# Editing a nanobody against a Lentilactobacillus BRCT domain-containing protein

The target was a BRCT domain-containing protein from Lentilactobacillus, and the sequence used may represent just one domain of it. The site was a largely helical surface, rich in nonpolar side chains and bordered by loops.

Target sequence: MIDLTDMEIVFTGKLTSMPRKQAFAVASAFGAFPKAQINKQTDYLIVGAIHKTINEPLTTRKLDIPNIKHITEKDFIDWCQWKLSIWKDNLK

Starting nanobody (VHH): EVQLVESGGGLVQPGRSLTLSCAASGFTFGLNIMGWYRQAPGKQRELVAAIAAGLTMYADSVKGRFTISRDNAKNSIYLQMNSLRPEDTALYYCAAQDRSTNQYYWGQGTQVTVSS

Backbone model:
Amino acid sequence: MIDLTDMEIVFTGKLTSMPRKQAFAVASAFGAFPKAQINKQTDYLIVGAIHKTINEPLTTRKLDIPNIKHITEKDFIDWCQWKLSIWKDNLK
Amino acid sequence: EVQLVESGGGLVQPGRSLTLSCAASGFTFGLNIMGWYRQAPGKQRELVAAIAAGLTMYADSVKGRFTISRDNAKNSIYLQMNSLRPEDTALYYCAAQDRSTNQYYWGQGTQVTVSS
């Protein structure tokens, strides 16, 4: 299970689950540090789903930045769900 | 200190509806995540629904029947429970997390009993 707690993350491509602004707020609420642009401190690049629809990926050049771990939008959503599922077990 | 107070529980027949409310009081500025948990006798406490920054999540057993909502102006969350089943019988807890301090808060619970 990927754990994004305390990690710097950047979103790229079109997200199918939610608007980018909401993804920032959700990531922050669960303890990640979302940023608008990749830098040398970026831990993960969250790659939005690429569809054969009229929507275009605007950020495929971000996929070419070397040495940054790439995970999917599904991995990000799974992390959010995991954080909520263990929430009761970590309360003090 | 933050306090969470649940209300709205009761005894209802199967198929009926209830709305639970949870009001947060005290210093509530940093409450980023709120949710509902439940615990039936002899079972572990389980997540029912949560809301964070407009994102909602539900346990599979309640999807399509329960709806969580939040009123930020009142520092309150609600759980609309429709089509109640005997399996929904439990003590329902409001929970919240302040991400800036990493503090967790629980209410005392409100009992929901679904029986003929």

Numbering runs sequentially along each chain and follows no antibody scheme. The site drew on two stretches of the target, S17 to F33 and I77 to L91. Nothing was measured in a laboratory: all structures and outcomes were computed.

Each round edited the running best and was judged against it. The starting nanobody held that role first, although it could not be placed reliably on the target.

## Round 1: I to M at position 33

Changing I to M at position 33, in CDR1, reduced predicted binding. A branched hydrophobic side chain became a longer, more flexible one, but neither design had a dependable pose from which to explain the loss. I33 stayed.

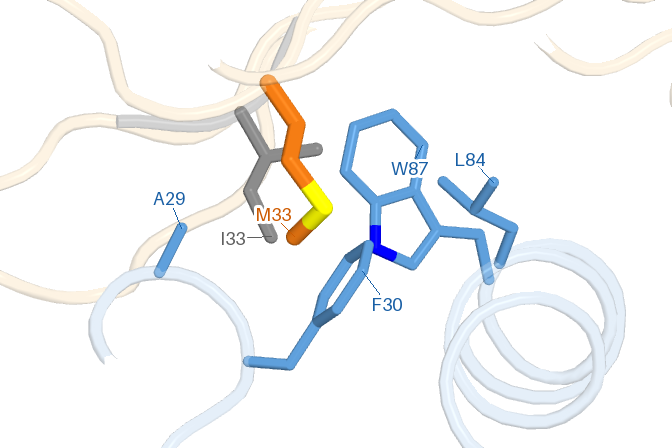
I to M at position 33, with the old side chain in gray, the new one in orange, and target A29, F30, L84 and W87 in blue. Dashes in these pictures mark polar contacts in a single prediction; only those that persist from model to model count as bonds in the text.

## Round 2: N to D at position 32

With N to D at position 32, also in CDR1, predicted binding was essentially unchanged. Aspartate added a negative charge while preserving the shape of asparagine. The nanobody's placement remained uncertain, and N32 was kept.

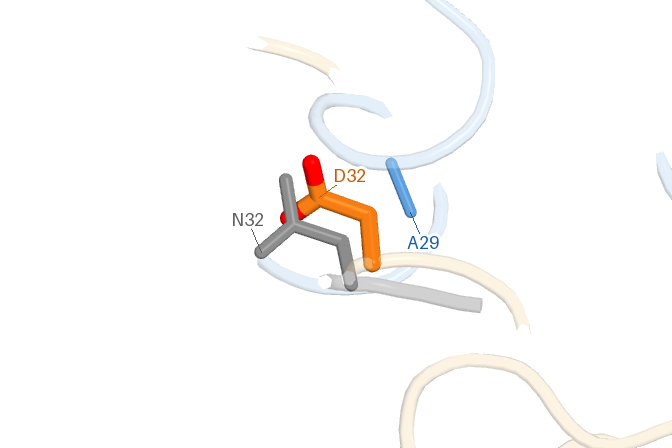
N to D at position 32, shown with target A29.

## Round 3: A to E at position 50

A to E at position 50, in CDR2, was disfavored by the calculation. A methyl group gave way to a longer, acidic side chain, though there were no trustworthy contacts to show why that mattered. The edit was dropped.

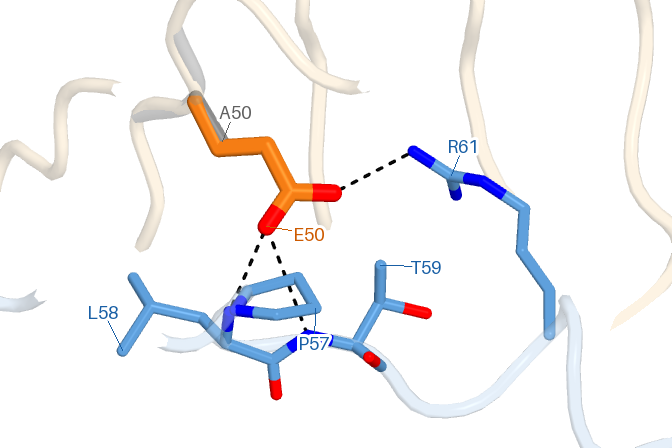
A to E at position 50 with target P57, L58, T59 and R61, the old binder overlaid on the new pose.

## Round 4: A to E at position 50 and Y to L at position 104

Combining A to E at position 50 with Y to L at position 104, in CDR3, was expected to hurt. Exchanging the aromatic ring for leucine did not rescue the glutamate variant, and no clear pose emerged to reveal leucine's own role. Neither edit was kept.

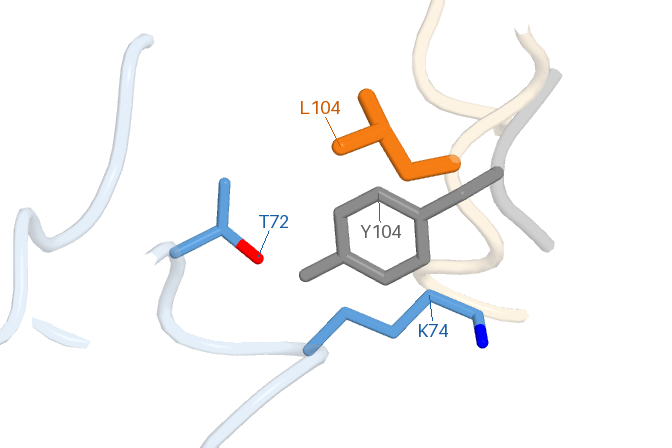
Y to L at position 104 with target T72 and K74, the old binder overlaid on the new pose.

## Round 5: L to F at position 55

L to F at position 55, in CDR2, improved predicted binding. The nanobody now took up a credible pose, with F55 against target V26, F30, I77, C80, Q81 and L84. These residues formed a mostly hydrophobic patch spanning both stretches of the site, which a broad, rigid ring probably filled better than leucine could. This design became the running best.

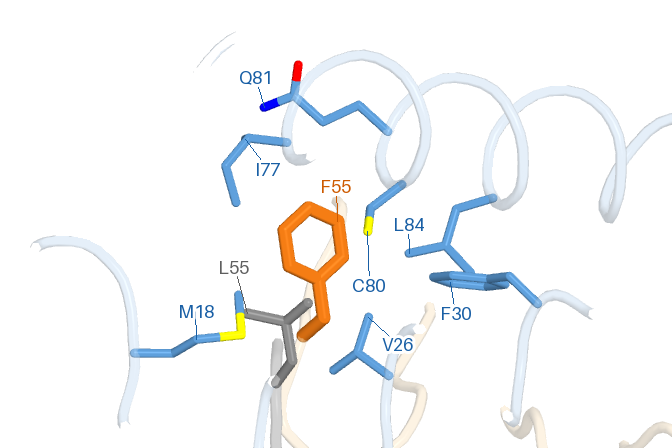
L to F at position 55 among target M18, V26, F30, I77, C80, Q81 and L84.

## Round 6: G to E at position 54

Predicted binding was reduced by G to E at position 54, in CDR2. Glycine had only grazed target Q22, and with glutamate the pose became uncertain. A carboxylate is costly to remove from water, so it may have been ill suited to a spot beside the hydrophobic patch. G54 remained.

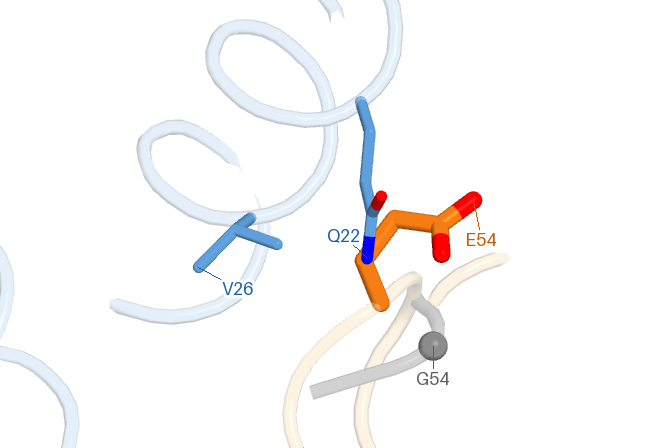
G to E at position 54 with target Q22 and V26, the variant overlaid on the earlier pose.

## Round 7: M to N at position 57

M to N at position 57, in CDR2, left predicted binding about the same. Both side chains rested against target L84 and S85. Elsewhere, binder A50 gained contact with target L84, while binder F55 reached target M18 but left F30 and L84. These shifts may have offset each other, and the running best retained M57.

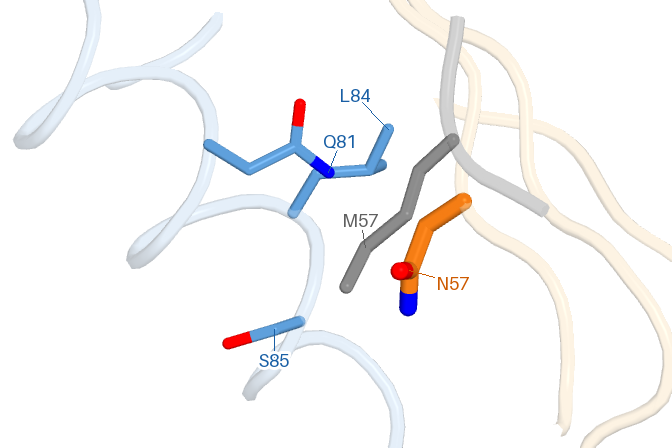
M to N at position 57 beside target Q81, L84 and S85.

## Round 8: I to D at position 33

The calculation strongly disfavored I to D at position 33. Isoleucine had lain against the rings of target F30 and W87, whereas the aspartate variant had no reliable placement. The edit probably both removed hydrophobic packing and pushed a charge toward a nonpolar surface. It was discarded.

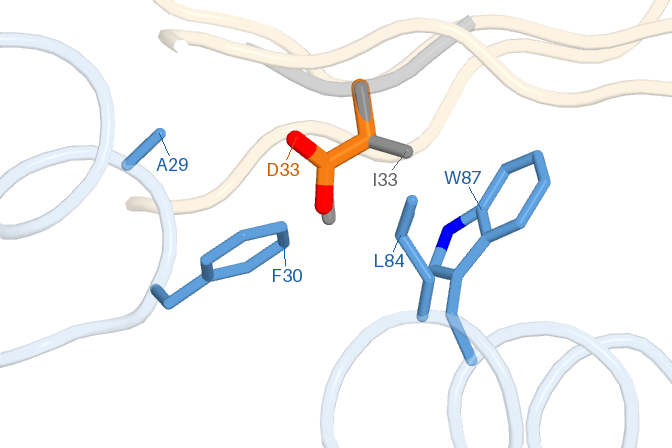
I to D at position 33 with target A29, F30, L84 and W87, the variant overlaid on the earlier pose.

## Round 9: A to D at position 50

A to D at position 50 sharply reduced predicted binding. Alanine's methyl group had met target W87, and aspartate left the pose ill defined. Together with the earlier glutamate result, this suggested that the position tolerated charge or added bulk poorly. A50 stayed.

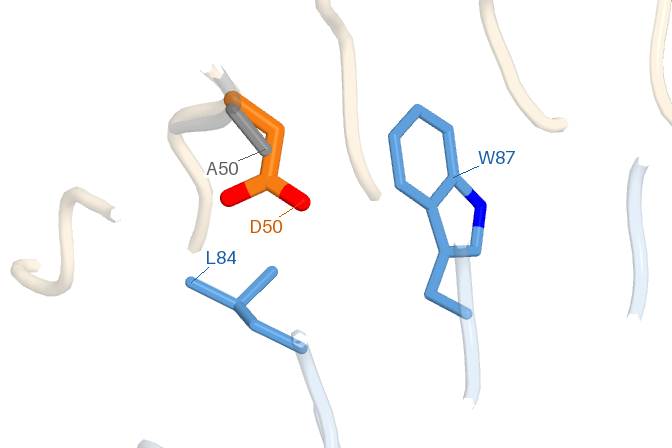
A to D at position 50 with target L84 and W87, the variant overlaid on the earlier pose.

## Round 10: R to W at position 99

R to W at position 99, in CDR3, was expected to hurt. Arginine had formed a hydrogen bond to the backbone of target A29, while lying near the positive charge of target K83. Tryptophan removed that possible repulsion, yet its variant could not be positioned with confidence. Arginine's reach and hydrogen bonding may have outweighed the cost of its charge, and it was retained.

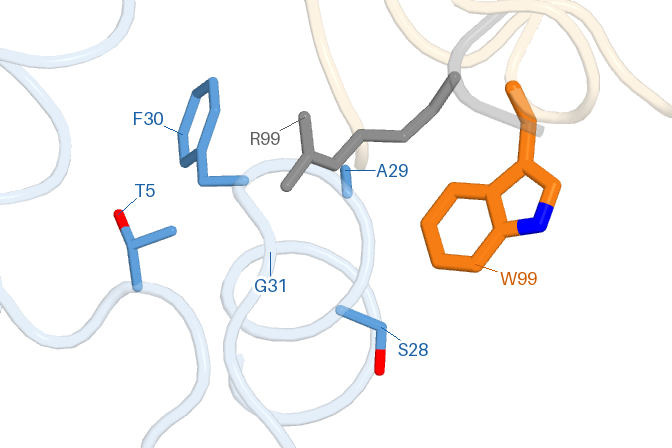
R to W at position 99 with target T5, S28, A29, F30 and G31, the variant overlaid on the earlier pose.

## Round 11: I to A at position 33

After I to A at position 33, predicted binding was reduced. The pose was no longer dependable, perhaps because alanine was too short to replace isoleucine against target F30 and W87. Since methionine had also fared worse, albeit in the starting design, shape seemed to matter as well as hydrophobicity. I33 was kept.

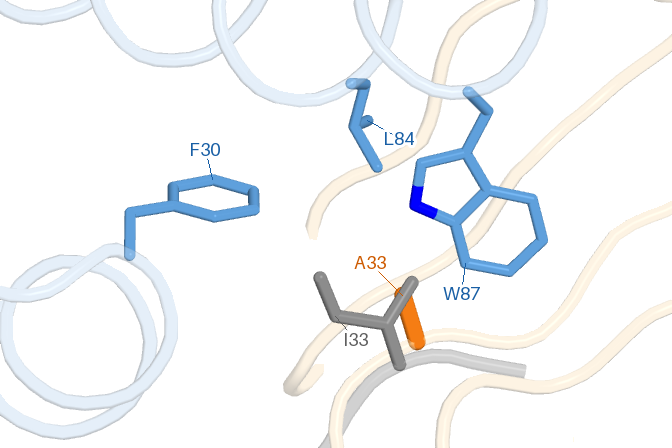
I to A at position 33 near target F30, L84 and W87.

## Round 12: A to L at position 95

A to L at position 95, at the base of CDR3, was disfavored by the calculation. Alanine had made only glancing contact with target W87 and L91, and leucine gave no convincing pose. Light contact does not always mean spare room, and the larger side chain may have crowded its neighbors. A95 remained.

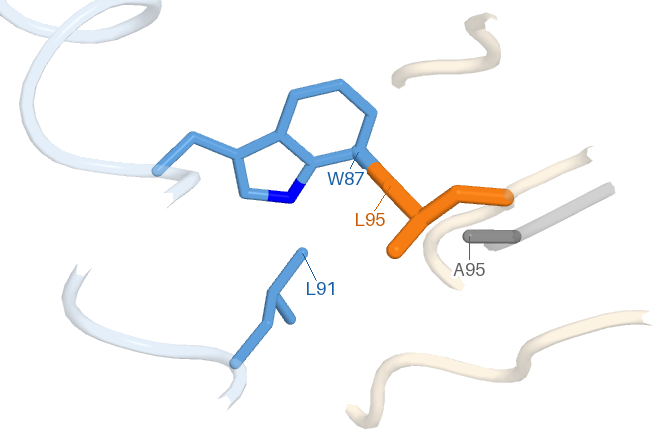
A to L at position 95 near target W87 and L91.

## Round 13: G to I at position 54 and Q to Y at position 97

Together, G to I at position 54 and Q to Y at position 97 greatly improved predicted binding. Where glycine had skimmed target Q22, isoleucine pressed against S17 and M18. Unlike the earlier glutamate, it offered a nonpolar partner for that methionine. In CDR3, glutamine's hydrogen bond and packing with target W87 gave way to faint tyrosine contacts with A29 and W87.

Binder A50, A53 and F55 also gained contacts with target L84, Q22 and M18, respectively, while binder N32, Y37 and A52 lost their packing with target A29, W87 and F30. Better packing around position 54 was a plausible explanation, but neither edit was tested alone. Both entered the running best.

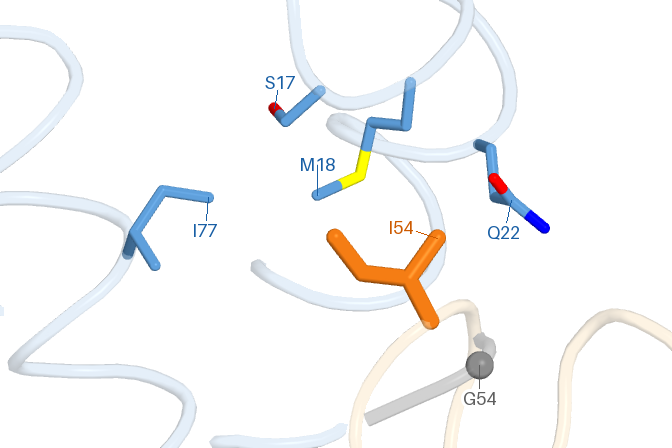
G to I at position 54 with target S17, M18, Q22 and I77, the old binder overlaid on the new pose.

## Round 14: M to Q at position 57 and Y to A at position 97

Predicted binding was largely unchanged by M to Q at position 57 with Y to A at position 97. Glutamine preserved the contacts with target L84 and S85 and added a hydrogen bond to Q81. Alanine sat against target W87, which tyrosine had only brushed, and binder N32 and A52 regained target A29 and F30, respectively.

The added contacts did not explain the flat result. The tyrosine ring appeared dispensable in this combination, although the edits could have masked each other. Neither was carried forward.

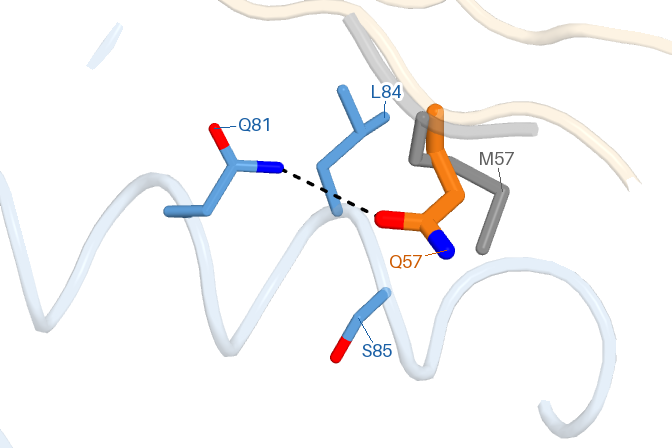
M to Q at position 57 beside target Q81, L84 and S85.

## Round 15: M to N at position 57

M to N at position 57, now made alongside I54 and Y97, was favored by the calculation. Asparagine met target L84 and S85 just as methionine had, while binder framework residue Y37 recovered its contact with target W87. The shorter side chain may have let the nanobody settle differently. The same edit had been neutral in round 7, which shows how an outcome can depend on the surrounding sequence. N57 joined the running best.

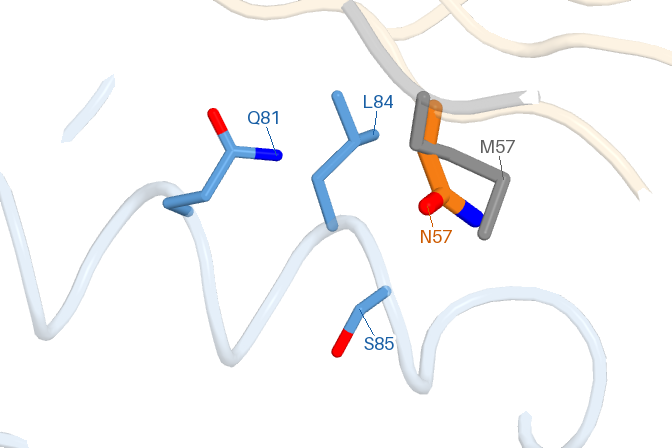
M to N at position 57, shown with target Q81, L84 and S85.

## Round 16: A to G at position 53

A to G at position 53, in CDR2, made little difference to predicted binding. Removing the methyl group loosened contact with target Q22 and V26, suggesting that this packing contributed little overall. A53 stayed.

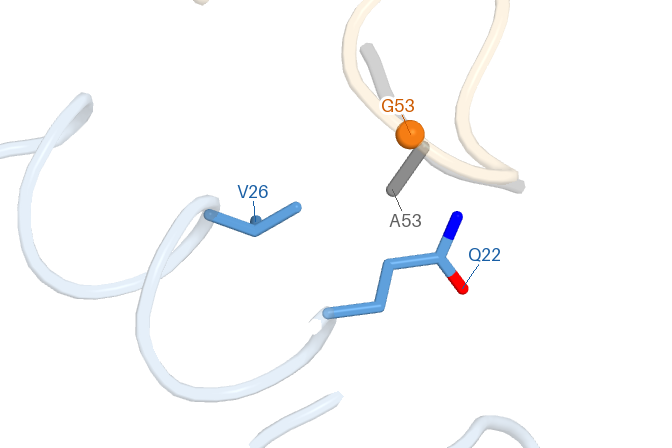
A to G at position 53 beside target Q22 and V26.

## Round 17: A to M at position 50 and A to W at position 52

Pairing A to M at position 50 with A to W at position 52, both in CDR2, was expected to hurt badly. Binder A50 had nestled against target L84 and W87, and binder A52 had lightly met target V26, F30 and L84. With both enlarged, no reliable pose remained. Crowding was a likely cause, though it could not be assigned to either edit, and both were dropped.

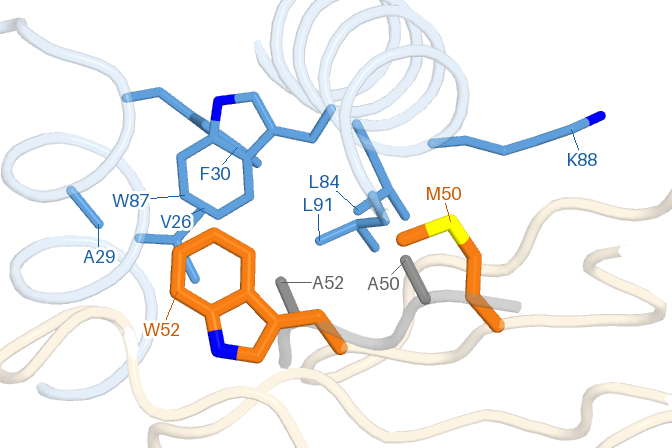
A to M at position 50 and A to W at position 52 among target V26, A29, F30, L84, W87, K88 and L91.

## The final design

The best design overall came from round 15. It carried G to I at position 54, L to F at position 55, M to N at position 57 and Q to Y at position 97. Its predicted binding was greatly improved over the start, and its interface was modelled with moderate confidence.

Final sequence: EVQLVESGGGLVQPGRSLTLSCAASGFTFGLNIMGWYRQAPGKQRELVAAIAAIFTNYADSVKGRFTISRDNAKNSIYLQMNSLRPEDTALYYCAAYDRSTNQYYWGQGTQVTVSS

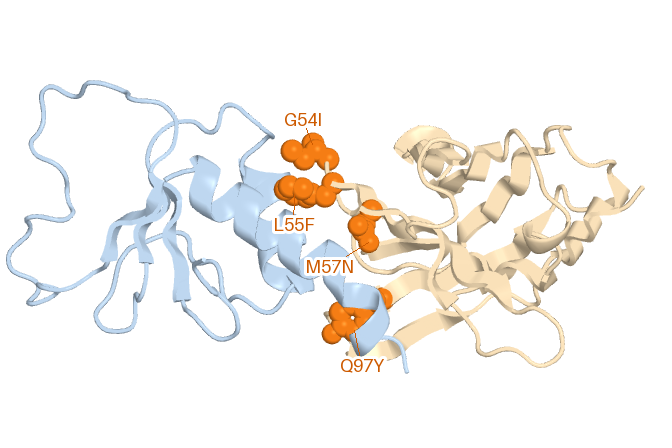
The whole final complex, with the target in pale blue, the binder in pale orange and the side chains that differ from the start as orange spheres.

## What this target wants from a binder

The predictions favored a closely fitted hydrophobic interface led by CDR2. An aromatic ring at binder position 55 suited the patch formed by target M18, V26, I77, C80 and Q81. Nonpolar I54 extended the contact with target M18, though its benefit was seen only together with Y97. With that pair present, a compact, polar asparagine was preferred to methionine at position 57.

The calculation also favored keeping branched I33 against target F30 and W87, small side chains at positions 50 and 95 and possibly 52, and R99, which in the final model formed a hydrogen bond to the backbone of target S28. Binder Y37, L47, Y104 and W106 covered the target from W87 to L91, but their individual contributions were not isolated.

The predictions argued against acidic residues at binder positions 33, 50 and 54, against shortening I33 or replacing R99 with tryptophan, and against adding bulk where the binder's alanines faced target L84 and W87.